The target is an ASCH domain-containing protein from a Chitinophagaceae bacterium, and the sequence shown may be a single domain of it.

Target sequence: MDGINIFMPGQRWQYDTRDGEEQSTLTVLTIDELEDDAIIHIRVDGLIIPGTRSLEHLPFSADALMASVTEFDKHLDQIPAFTEGYTAWKQAFDSGKGGYWKQPVKTVIAFIAARLQTQQSQSGV

The binder is a 64-residue minibinder that meets the target through two helices.

Starting design: NNEESDEELKEEFEEFFEELDRRLEKILKKFESSGNVDRKEVLRAIMPVLAQYADEANEYLDNQ

Backbone model:
Amino acid sequence: MDGINIFMPGQRWQYDTRDGEEQSTLTVLTIDELEDDAIIHIRVDGLIIPGTRSLEHLPFSADALMASVTEFDKHLDQIPAFTEGYTAWKQAFDSGKGGYWKQPVKTVIAFIAARLQTQQSQSGV
Amino acid sequence: NNEESDEELKEEFEEFFEELDRRLEKILKKFESSGNVDRKEVLRAIMPVLAQYADEANEYLDNQ
């Protein structure tokens, strides 16, 4: 059985964070099994990004997520709502246009933050 | 890699960033023109686009 992973929906994990985000955690939302891979969908909280402190939905490979987590925190009784972001991602993925991240969580967050900052500079804010 | 391969890769990443940023700008301008500045709705619209470019972004990040 390829792609065996320890992640289950509802799990909250500590992970290797960006500097200044040491209290940030990630929560496993749902898992899409592929033939040769698993896509672990997460939410990240405790971020320092202009206009938001969380990203509601990010798709990661199991290997990238395993390389990022440091300590299991707890299993949540209720999984945060993620349907709107997941559905938009799933529609693109099923049409052959979507993908998933294969880099450490902090690296992906930094990449996303940089793109958001580029757009913020263009808007004059 | 030789010098020519490195230069071709650099140009590909520059084109990738230009395309990605252009698509993000288009989405943000739609929200601005509609008067919708809800940050959650904006993020829900742009995050799937970022994921659509994950293969190129993963390759770029692998070369940093």

No binding experiment stands behind this account: structures and outcomes alike are computed, not measured.

The site on the target combines several surfaces. One helical stretch offers Phe111, Ile112, Arg115, Leu116 and Gln119, so greasy patches lie beside a positive charge. Another contributes Glu84, Ala88 and Ala92. Loops supply Pro50 to Glu56 and Lys97 to Gln103, including the aromatic pair Tyr100 and Trp101.

In the starting model, helix 1 of the binder places Phe16, Phe17 and Leu20 on the target's Phe111, while Asp21 forms a salt bridge with Arg115. In helix 2, Arg44 pairs with the target's Glu56 and Glu84, Leu50 covers Ile112, and Asn58 hydrogen-bonds along the Tyr100 to Gln103 loop. Each variant below starts from the best design so far.

## F17P and A54L

Predicted affinity after F17P and A54L stands below that of the best design so far, so neither mutation is kept. In helix 1, Phe17 rests on the target's Phe111 and Arg115; Pro17 keeps only a marginal touch on Arg115. In helix 2, Leu54 holds the same neighbors as Ala54: Gly99, Tyr100 and Trp101. Proline fits poorly inside a helix, which may contribute, though the two mutations are not separated.

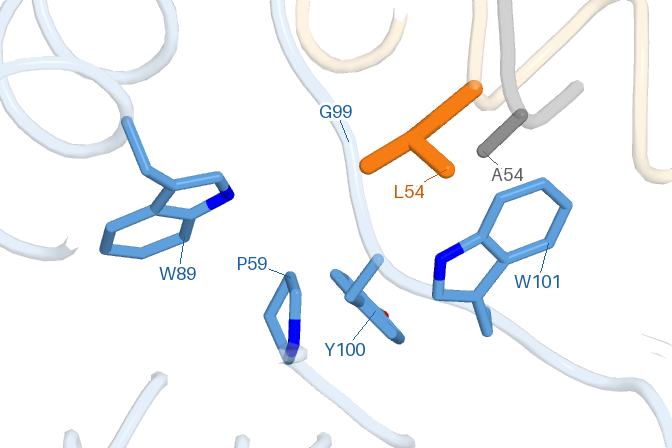
Close-up of A54L, with the old side chain in gray, the new one in orange and target residues including Gly99, Tyr100 and Trp101 in blue. Each close-up shows one of several predicted models, with close polar atoms joined by dashes; the text counts only contacts that most of the models share.

## A51L and A57Y

A51L with A57Y: a much worse binder, by prediction, and the best design so far is unchanged. Both positions lie in helix 2. Ala51 shares a backbone-to-backbone hydrogen bond with the target's Gly99; Leu51 loses it and leans on Pro59, Tyr100 and Trp101 instead. Ala57 touches Trp101 and Phe111, whereas Tyr57 reaches only Phe111. The larger side chains possibly crowd a close-fitting surface, but the pair hides which one matters more.

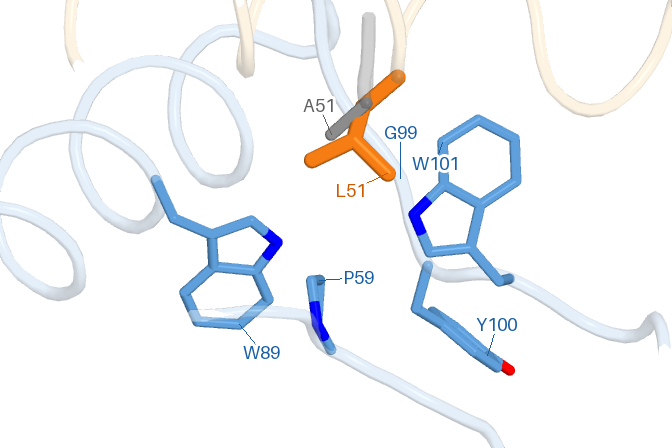
Close-up of A51L beside target residues Pro59, Trp89, Gly99, Tyr100 and Trp101.

## L20Q and L50T

The variant with L20Q and L50T, modelled in complex with the target, is seemingly a much weaker binder, and it is set aside. Leu20, in helix 1, sits against the target's Phe111 and Arg115; Leu50, in helix 2, covers Ile112. With both replaced, the model no longer settles on a reliable placement, so the new contacts cannot be read. Both mutations put polar side chains where greasy ones had been, a likely shared cause.

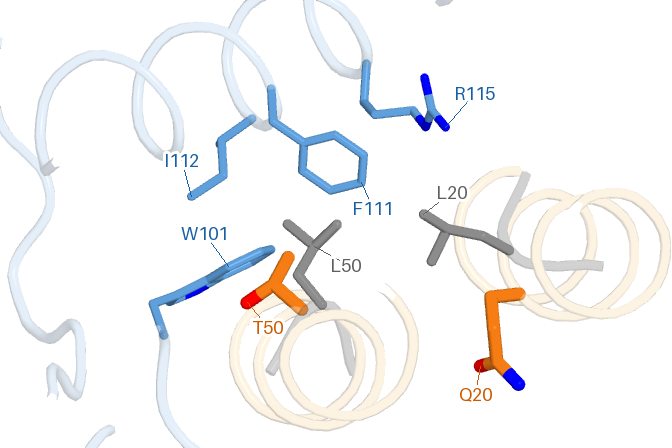
Close-up of L20Q and L50T near target residues Trp101, Phe111, Ile112 and Arg115.

## L28T and L61N

Under L28T and L61N, the interface with the target is predicted to become weaker, and the best design so far stands. Leu28, late in helix 1, lies on the target's Gln119; Thr28 only grazes it. Leu61, near the end of helix 2, covers Gln103 and Thr107, and Asn61 is likewise reduced to slight contact. Asp21 gains a touch on Thr118, which does not offset the change. Loss of nonpolar bulk at both positions is a plausible reason.

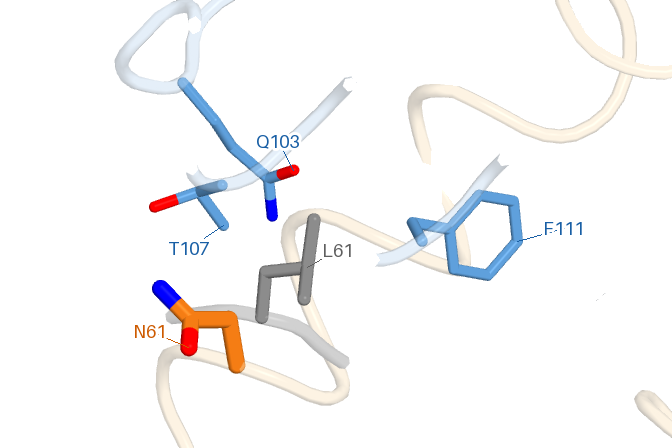
Close-up of L61N with target residues Gln103, Thr107 and Phe111.

## D21G and N58L

D21G and N58L, both within the binding region of the binder, are predicted to disfavor binding to the target strongly; neither is adopted. Asp21 has a salt bridge with the target's Arg115, and its backbone hydrogen-bonds to Gln119. The Asn58 side chain hydrogen-bonds to the backbone of Tyr100 and Lys102, while its own backbone bonds to Gln103. The variant has no trustworthy pose to compare. Glycine cannot supply Asp21's charge, nor leucine the side-chain hydrogen bonds of Asn58, which may explain the drop jointly.

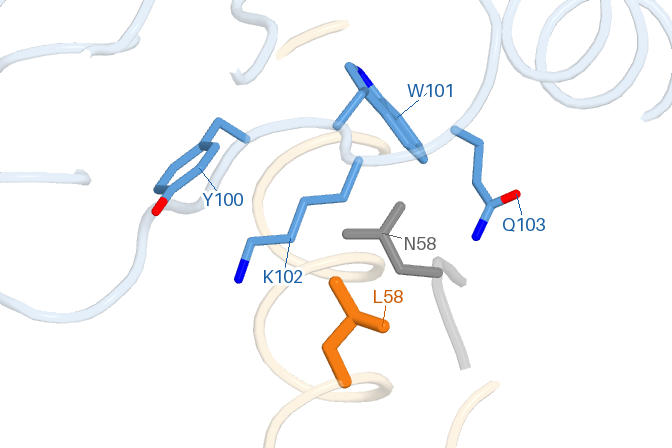
Close-up of N58L, laid onto the earlier design's pose, with target residues Tyr100, Trp101, Lys102 and Gln103.

## L20Y and L61W

Predicted affinity after L20Y and L61W stands far below that of the best design so far, which remains in place. Leu20 lies on the target's Phe111 and Arg115, and Leu61 on Gln103 and Thr107. Here too, the modelled placement is too uncertain to say what Tyr20 or Trp61 touches. Both replacements are bulkier aromatics, and limited room is one possible reason; the contacts cannot confirm it.

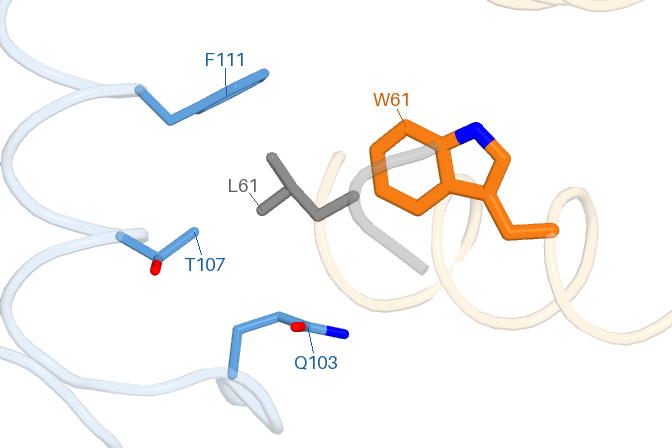
Close-up of L61W, laid onto the earlier design's pose, with target residues Gln103, Thr107 and Phe111.

## L20A and Y60F

L20A with Y60F: a much worse binder in the model's estimate, and it goes no further. Ala20 has no lasting contact with the target, where Leu20 had covered Phe111 and Arg115. Tyr60, in helix 2, had only skimmed Phe111, and Phe60 holds nothing steadily. Phe16, unmutated, also lets go of Phe111. The lost bulk at position 20 is the more likely cause, since Tyr60 contributed little contact to begin with.

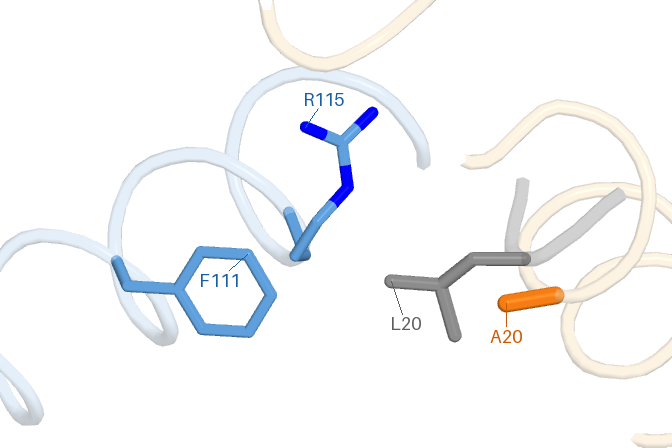
Close-up of L20A with target residues Phe111 and Arg115.

## L28R and L43E

The variant with L28R and L43E, modelled in complex with the target, is seemingly a weaker binder, and the best design so far is retained. Arg28 stays on the target's Gln119 and adds a hydrogen bond to it. Leu43, early in helix 2, covers Thr52 and Leu116; Glu43 loses Leu116 and merely brushes Thr52 and Ser54. A charged side chain is a poor substitute for leucine beside Leu116, so L43E may outweigh the gain at position 28.

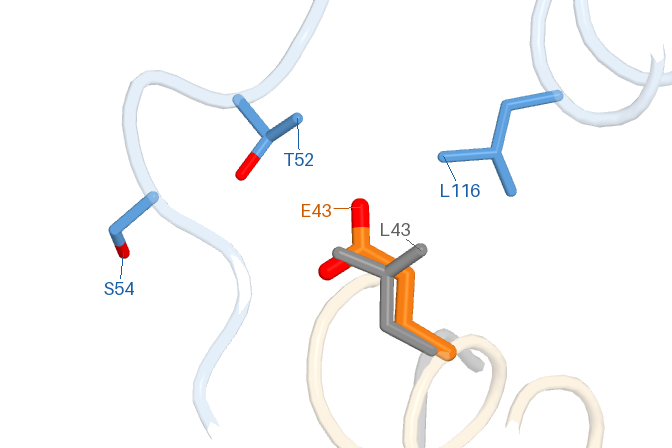
Close-up of L43E with target residues Thr52, Ser54 and Leu116.

## L43V and L50A

Under L43V and L50A, the interface with the target is predicted to become much weaker, and both mutations are dropped. Val43 keeps the target's Thr52 but loses Leu116. Ala50 just grazes Trp101 and Ile112, where Leu50 had covered Ile112 firmly. Met47 picks up Leu58, without apparent compensation. Both new side chains are nonpolar but smaller, which suggests that greasiness without enough size falls short here.

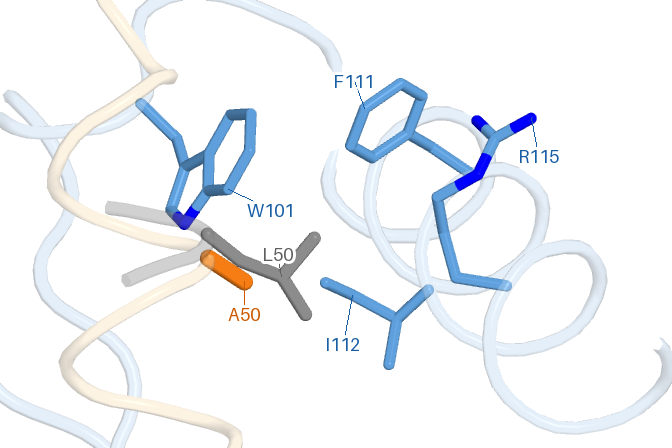
Close-up of L50A with target residues Trp101, Phe111, Ile112 and Arg115.

## D21T and K40H

D21T and K40H, within the binding region of the binder, are predicted to disfavor binding to the target, so Asp21 and Lys40 stay. Thr21 loses both the salt bridge with the target's Arg115 and the backbone hydrogen bond to Gln119, leaving faint contact with Gln119 and Gln122. His40, in helix 2, gains a hydrogen bond to Glu56, which Lys40 had scarcely touched. The missing negative charge opposite Arg115 probably costs more than the new bond returns.

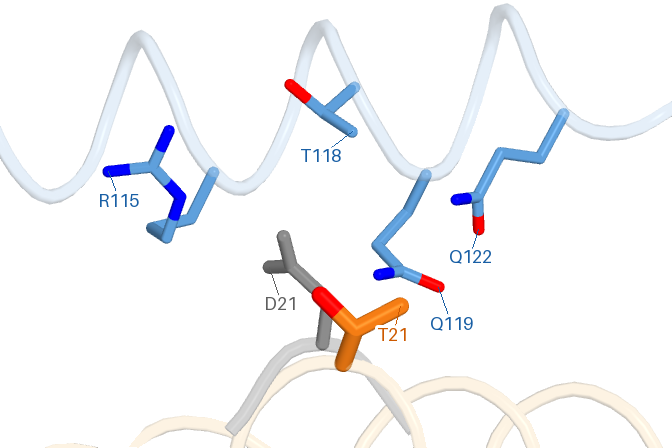
Close-up of D21T with target residues Arg115, Thr118, Gln119 and Gln122.

## L50I and D62E

Predicted affinity after L50I and D62E stands above that of the best design so far; both mutations are carried forward. Ile50 keeps the target's Ile112 and adds Trp101. Glu62, near the end of helix 2, barely meets Gln103, to which Asp62 had hydrogen-bonded. Phe16 loses Phe111 and Phe17 loses Arg115. Isoleucine matches leucine in size and greasiness, so the added Trp101 contact may explain the gain, though D62E cannot be excluded as a contributor.

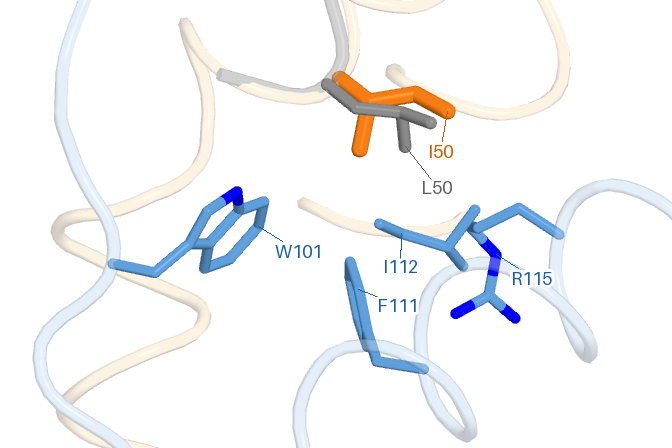
Close-up of L50I with target residues Trp101, Phe111, Ile112 and Arg115.

## L24D and Q52P

L24D with Q52P: a much worse binder, as predicted, and the best design so far, now with Ile50 and Glu62, is unchanged. Leu24, in helix 1, rests on the target's Gln119, and Gln52, in helix 2, on Lys97. The variant's pose is too doubtful for its contacts to be read. Proline tends to disrupt a helix and aspartate brings charge in place of a greasy side chain; either could be responsible.

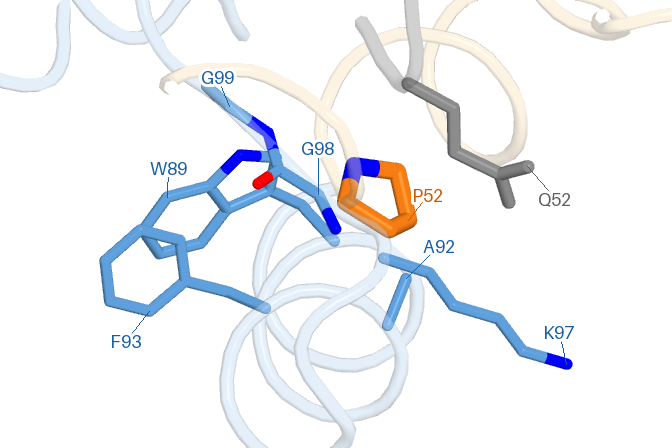
Close-up of Q52P, laid onto the earlier design's pose, with target residues including Trp89, Ala92, Lys97 and Gly99.

## E12Y and F17L

The variant with E12Y and F17L, modelled in complex with the target, is seemingly a stronger binder, and it becomes the best design so far. Leu17 holds the target's Phe111 just as Phe17 did. Position 12, early in helix 1, has no steady target contact as either glutamate or tyrosine. Phe16 and Tyr60 both gain Phe111. Leucine preserves a greasy contact at position 17, but the contacts do not show how much each mutation contributes.

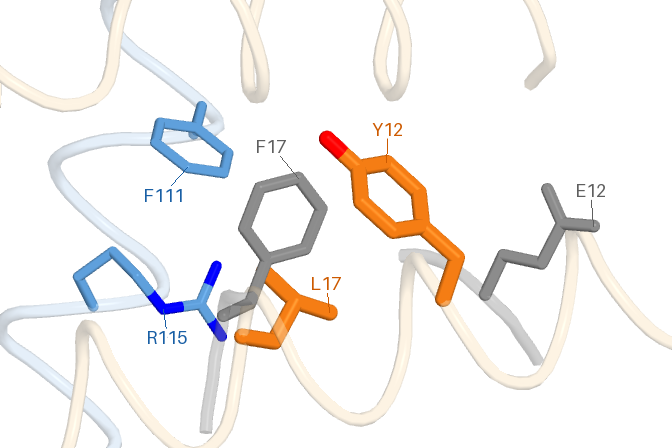
Close-up of E12Y and F17L with target residues Phe111 and Arg115.

## L20D and Q52M

Under L20D and Q52M, the interface with the target is predicted to become much weaker, and neither mutation is taken up. Leu20 covers the target's Phe111 and Arg115; Gln52 lies on Ala92 and Lys97. No dependable placement emerges for the variant. A charged aspartate is ill suited to the face of Phe111, a likely contributor, while the effect of Q52M alone stays unknown.

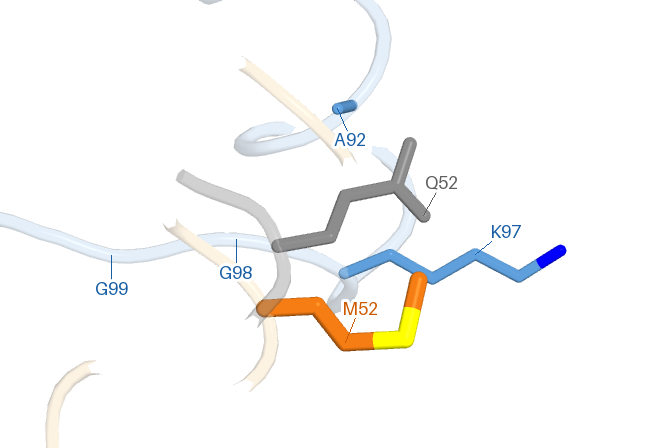
Close-up of Q52M with target residues Ala92, Lys97, Gly98 and Gly99.

## E25A and A51H

E25A and A51H, within the binding region of the binder, are predicted to have a neutral influence on binding to the target, and the best design so far is kept. Ala25, in helix 1, retains the backbone hydrogen bond to the target's Gln119. His51 preserves the backbone bond to Gly99 and adds many neighbors: hydrogen bonds to Trp101 and the backbone of His57, plus contact with Leu58, Pro59 and Trp89. Why these bring no predicted gain is not evident from the contacts.

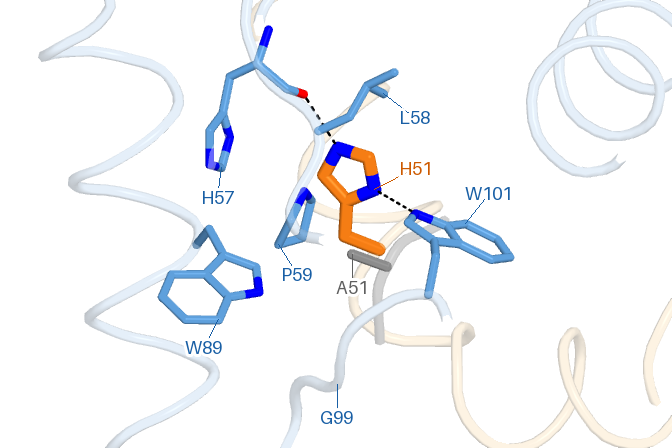
Close-up of A51H with target residues His57, Leu58, Pro59, Trp89, Gly99 and Trp101.

## E25A and L28K

Predicted affinity after E25A and L28K stands about level with that of the best design so far, which is not replaced. Ala25 again keeps its backbone hydrogen bond to the target's Gln119. Lys28 gives up leucine's contact with the Gln119 side of the site for a side-chain hydrogen bond to that residue's backbone. One polar contact seems to stand in for one greasy contact, a fair exchange by this estimate.

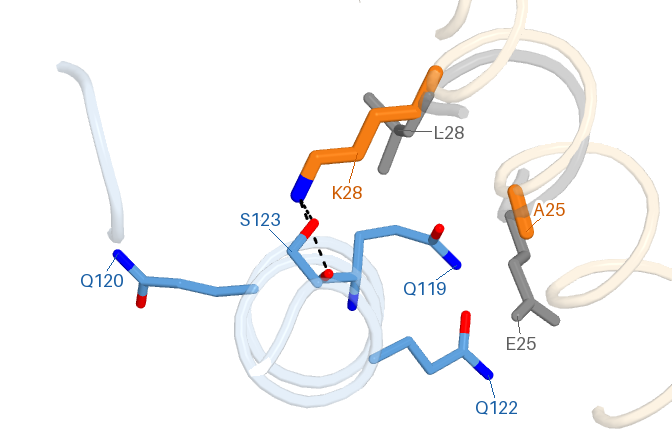
Close-up of E25A and L28K with target residues Gln119, Gln120, Gln122 and Ser123.

## A51H and Y53F

A51H with Y53F: no real change in predicted binding, and the best design so far holds. His51 forms the same broad set of contacts as before, reaching the target's His57, Leu58, Pro59, Trp89 and Trp101 while retaining the bond to Gly99. Position 53, in helix 2, has no steady target contact as tyrosine or phenylalanine, consistent with a small effect there. The contacts still do not explain why histidine's additions fail to help.

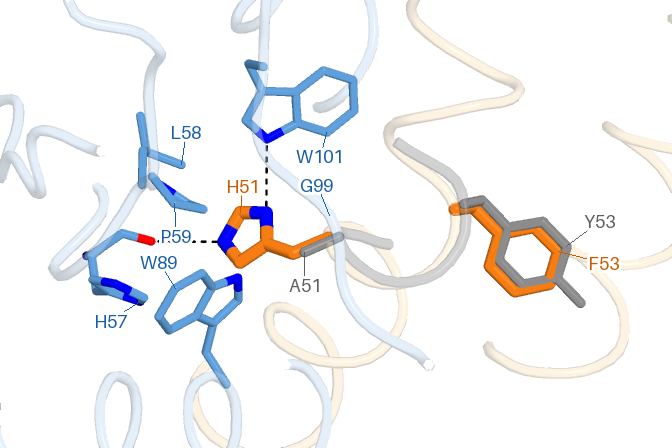
Close-up of A51H and Y53F with target residues His57, Leu58, Pro59, Trp89, Gly99 and Trp101.

## F16L and D21F

The variant with F16L and D21F, modelled in complex with the target, is seemingly a much weaker binder, and neither mutation is carried forward. Leu16 has no steady contact, where Phe16 had covered the target's Phe111. Phe21 lies on Thr118, Gln119 and Gln122 but cannot form the salt bridge with Arg115. Leu20 also loses Phe111, and Glu25 its backbone bond to Gln119. Losing the charge pair is a probable factor, alongside the lost aromatic contact at position 16.

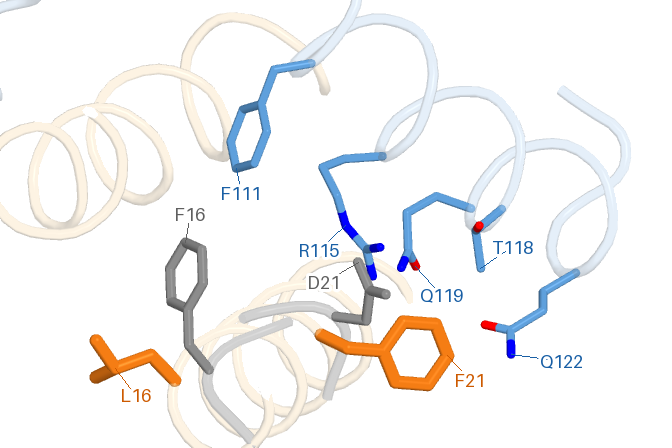
Close-up of F16L and D21F with target residues Phe111, Arg115, Thr118, Gln119 and Gln122.

## The overall best

The overall best design carries E12Y, F17L, L50I and D62E, and it is predicted to bind better than the starting design.

Final design: NNEESDEELKEYFEEFLEELDRRLEKILKKFESSGNVDRKEVLRAIMPVIAQYADEANEYLENQ

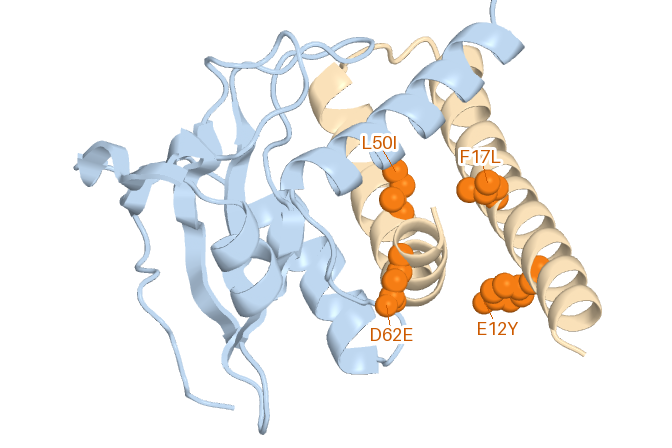
The whole final complex, with the target in pale blue, the binder in pale orange and the side chains that differ from the start as orange spheres.

## What this target wants from a binder

The predictions favor a greasy helix 1 face against the target's Phe111. Position 20 is the most consistent case: glutamine, tyrosine, alanine and aspartate all accompany large predicted losses, so leucine is the safe choice, although each came with a second mutation. Position 17 accepts leucine, while proline there appears in a weaker variant. Phenylalanine at 16 is worth keeping, with less certainty.

Beside that patch, Asp21 answers the target's Arg115. Glycine, threonine and phenylalanine all remove the charge, and every variant carrying them is predicted to be weaker.

In helix 2, position 50 wants a full-sized aliphatic side chain over Ile112: isoleucine appears in an improved variant, threonine and alanine in much weaker ones. Position 43 likewise seems to want leucine over Thr52 and Leu116. Asn58 suits the Tyr100 to Gln103 loop, and leucine at 61 suits Gln103 and Thr107, each with support only from paired mutations. Arg44, never altered, offers positive charge to Glu56 and Glu84.

Some positions look tolerant. Alanine at 25 and histidine at 51 leave predicted binding about level, and position 28 accepts lysine in one variant. What the predictions advise against is proline within either helix, polar or undersized replacements in the greasy core, and the loss of Asp21's charge. They also caution that added contacts, as with His51, need not mean stronger predicted binding.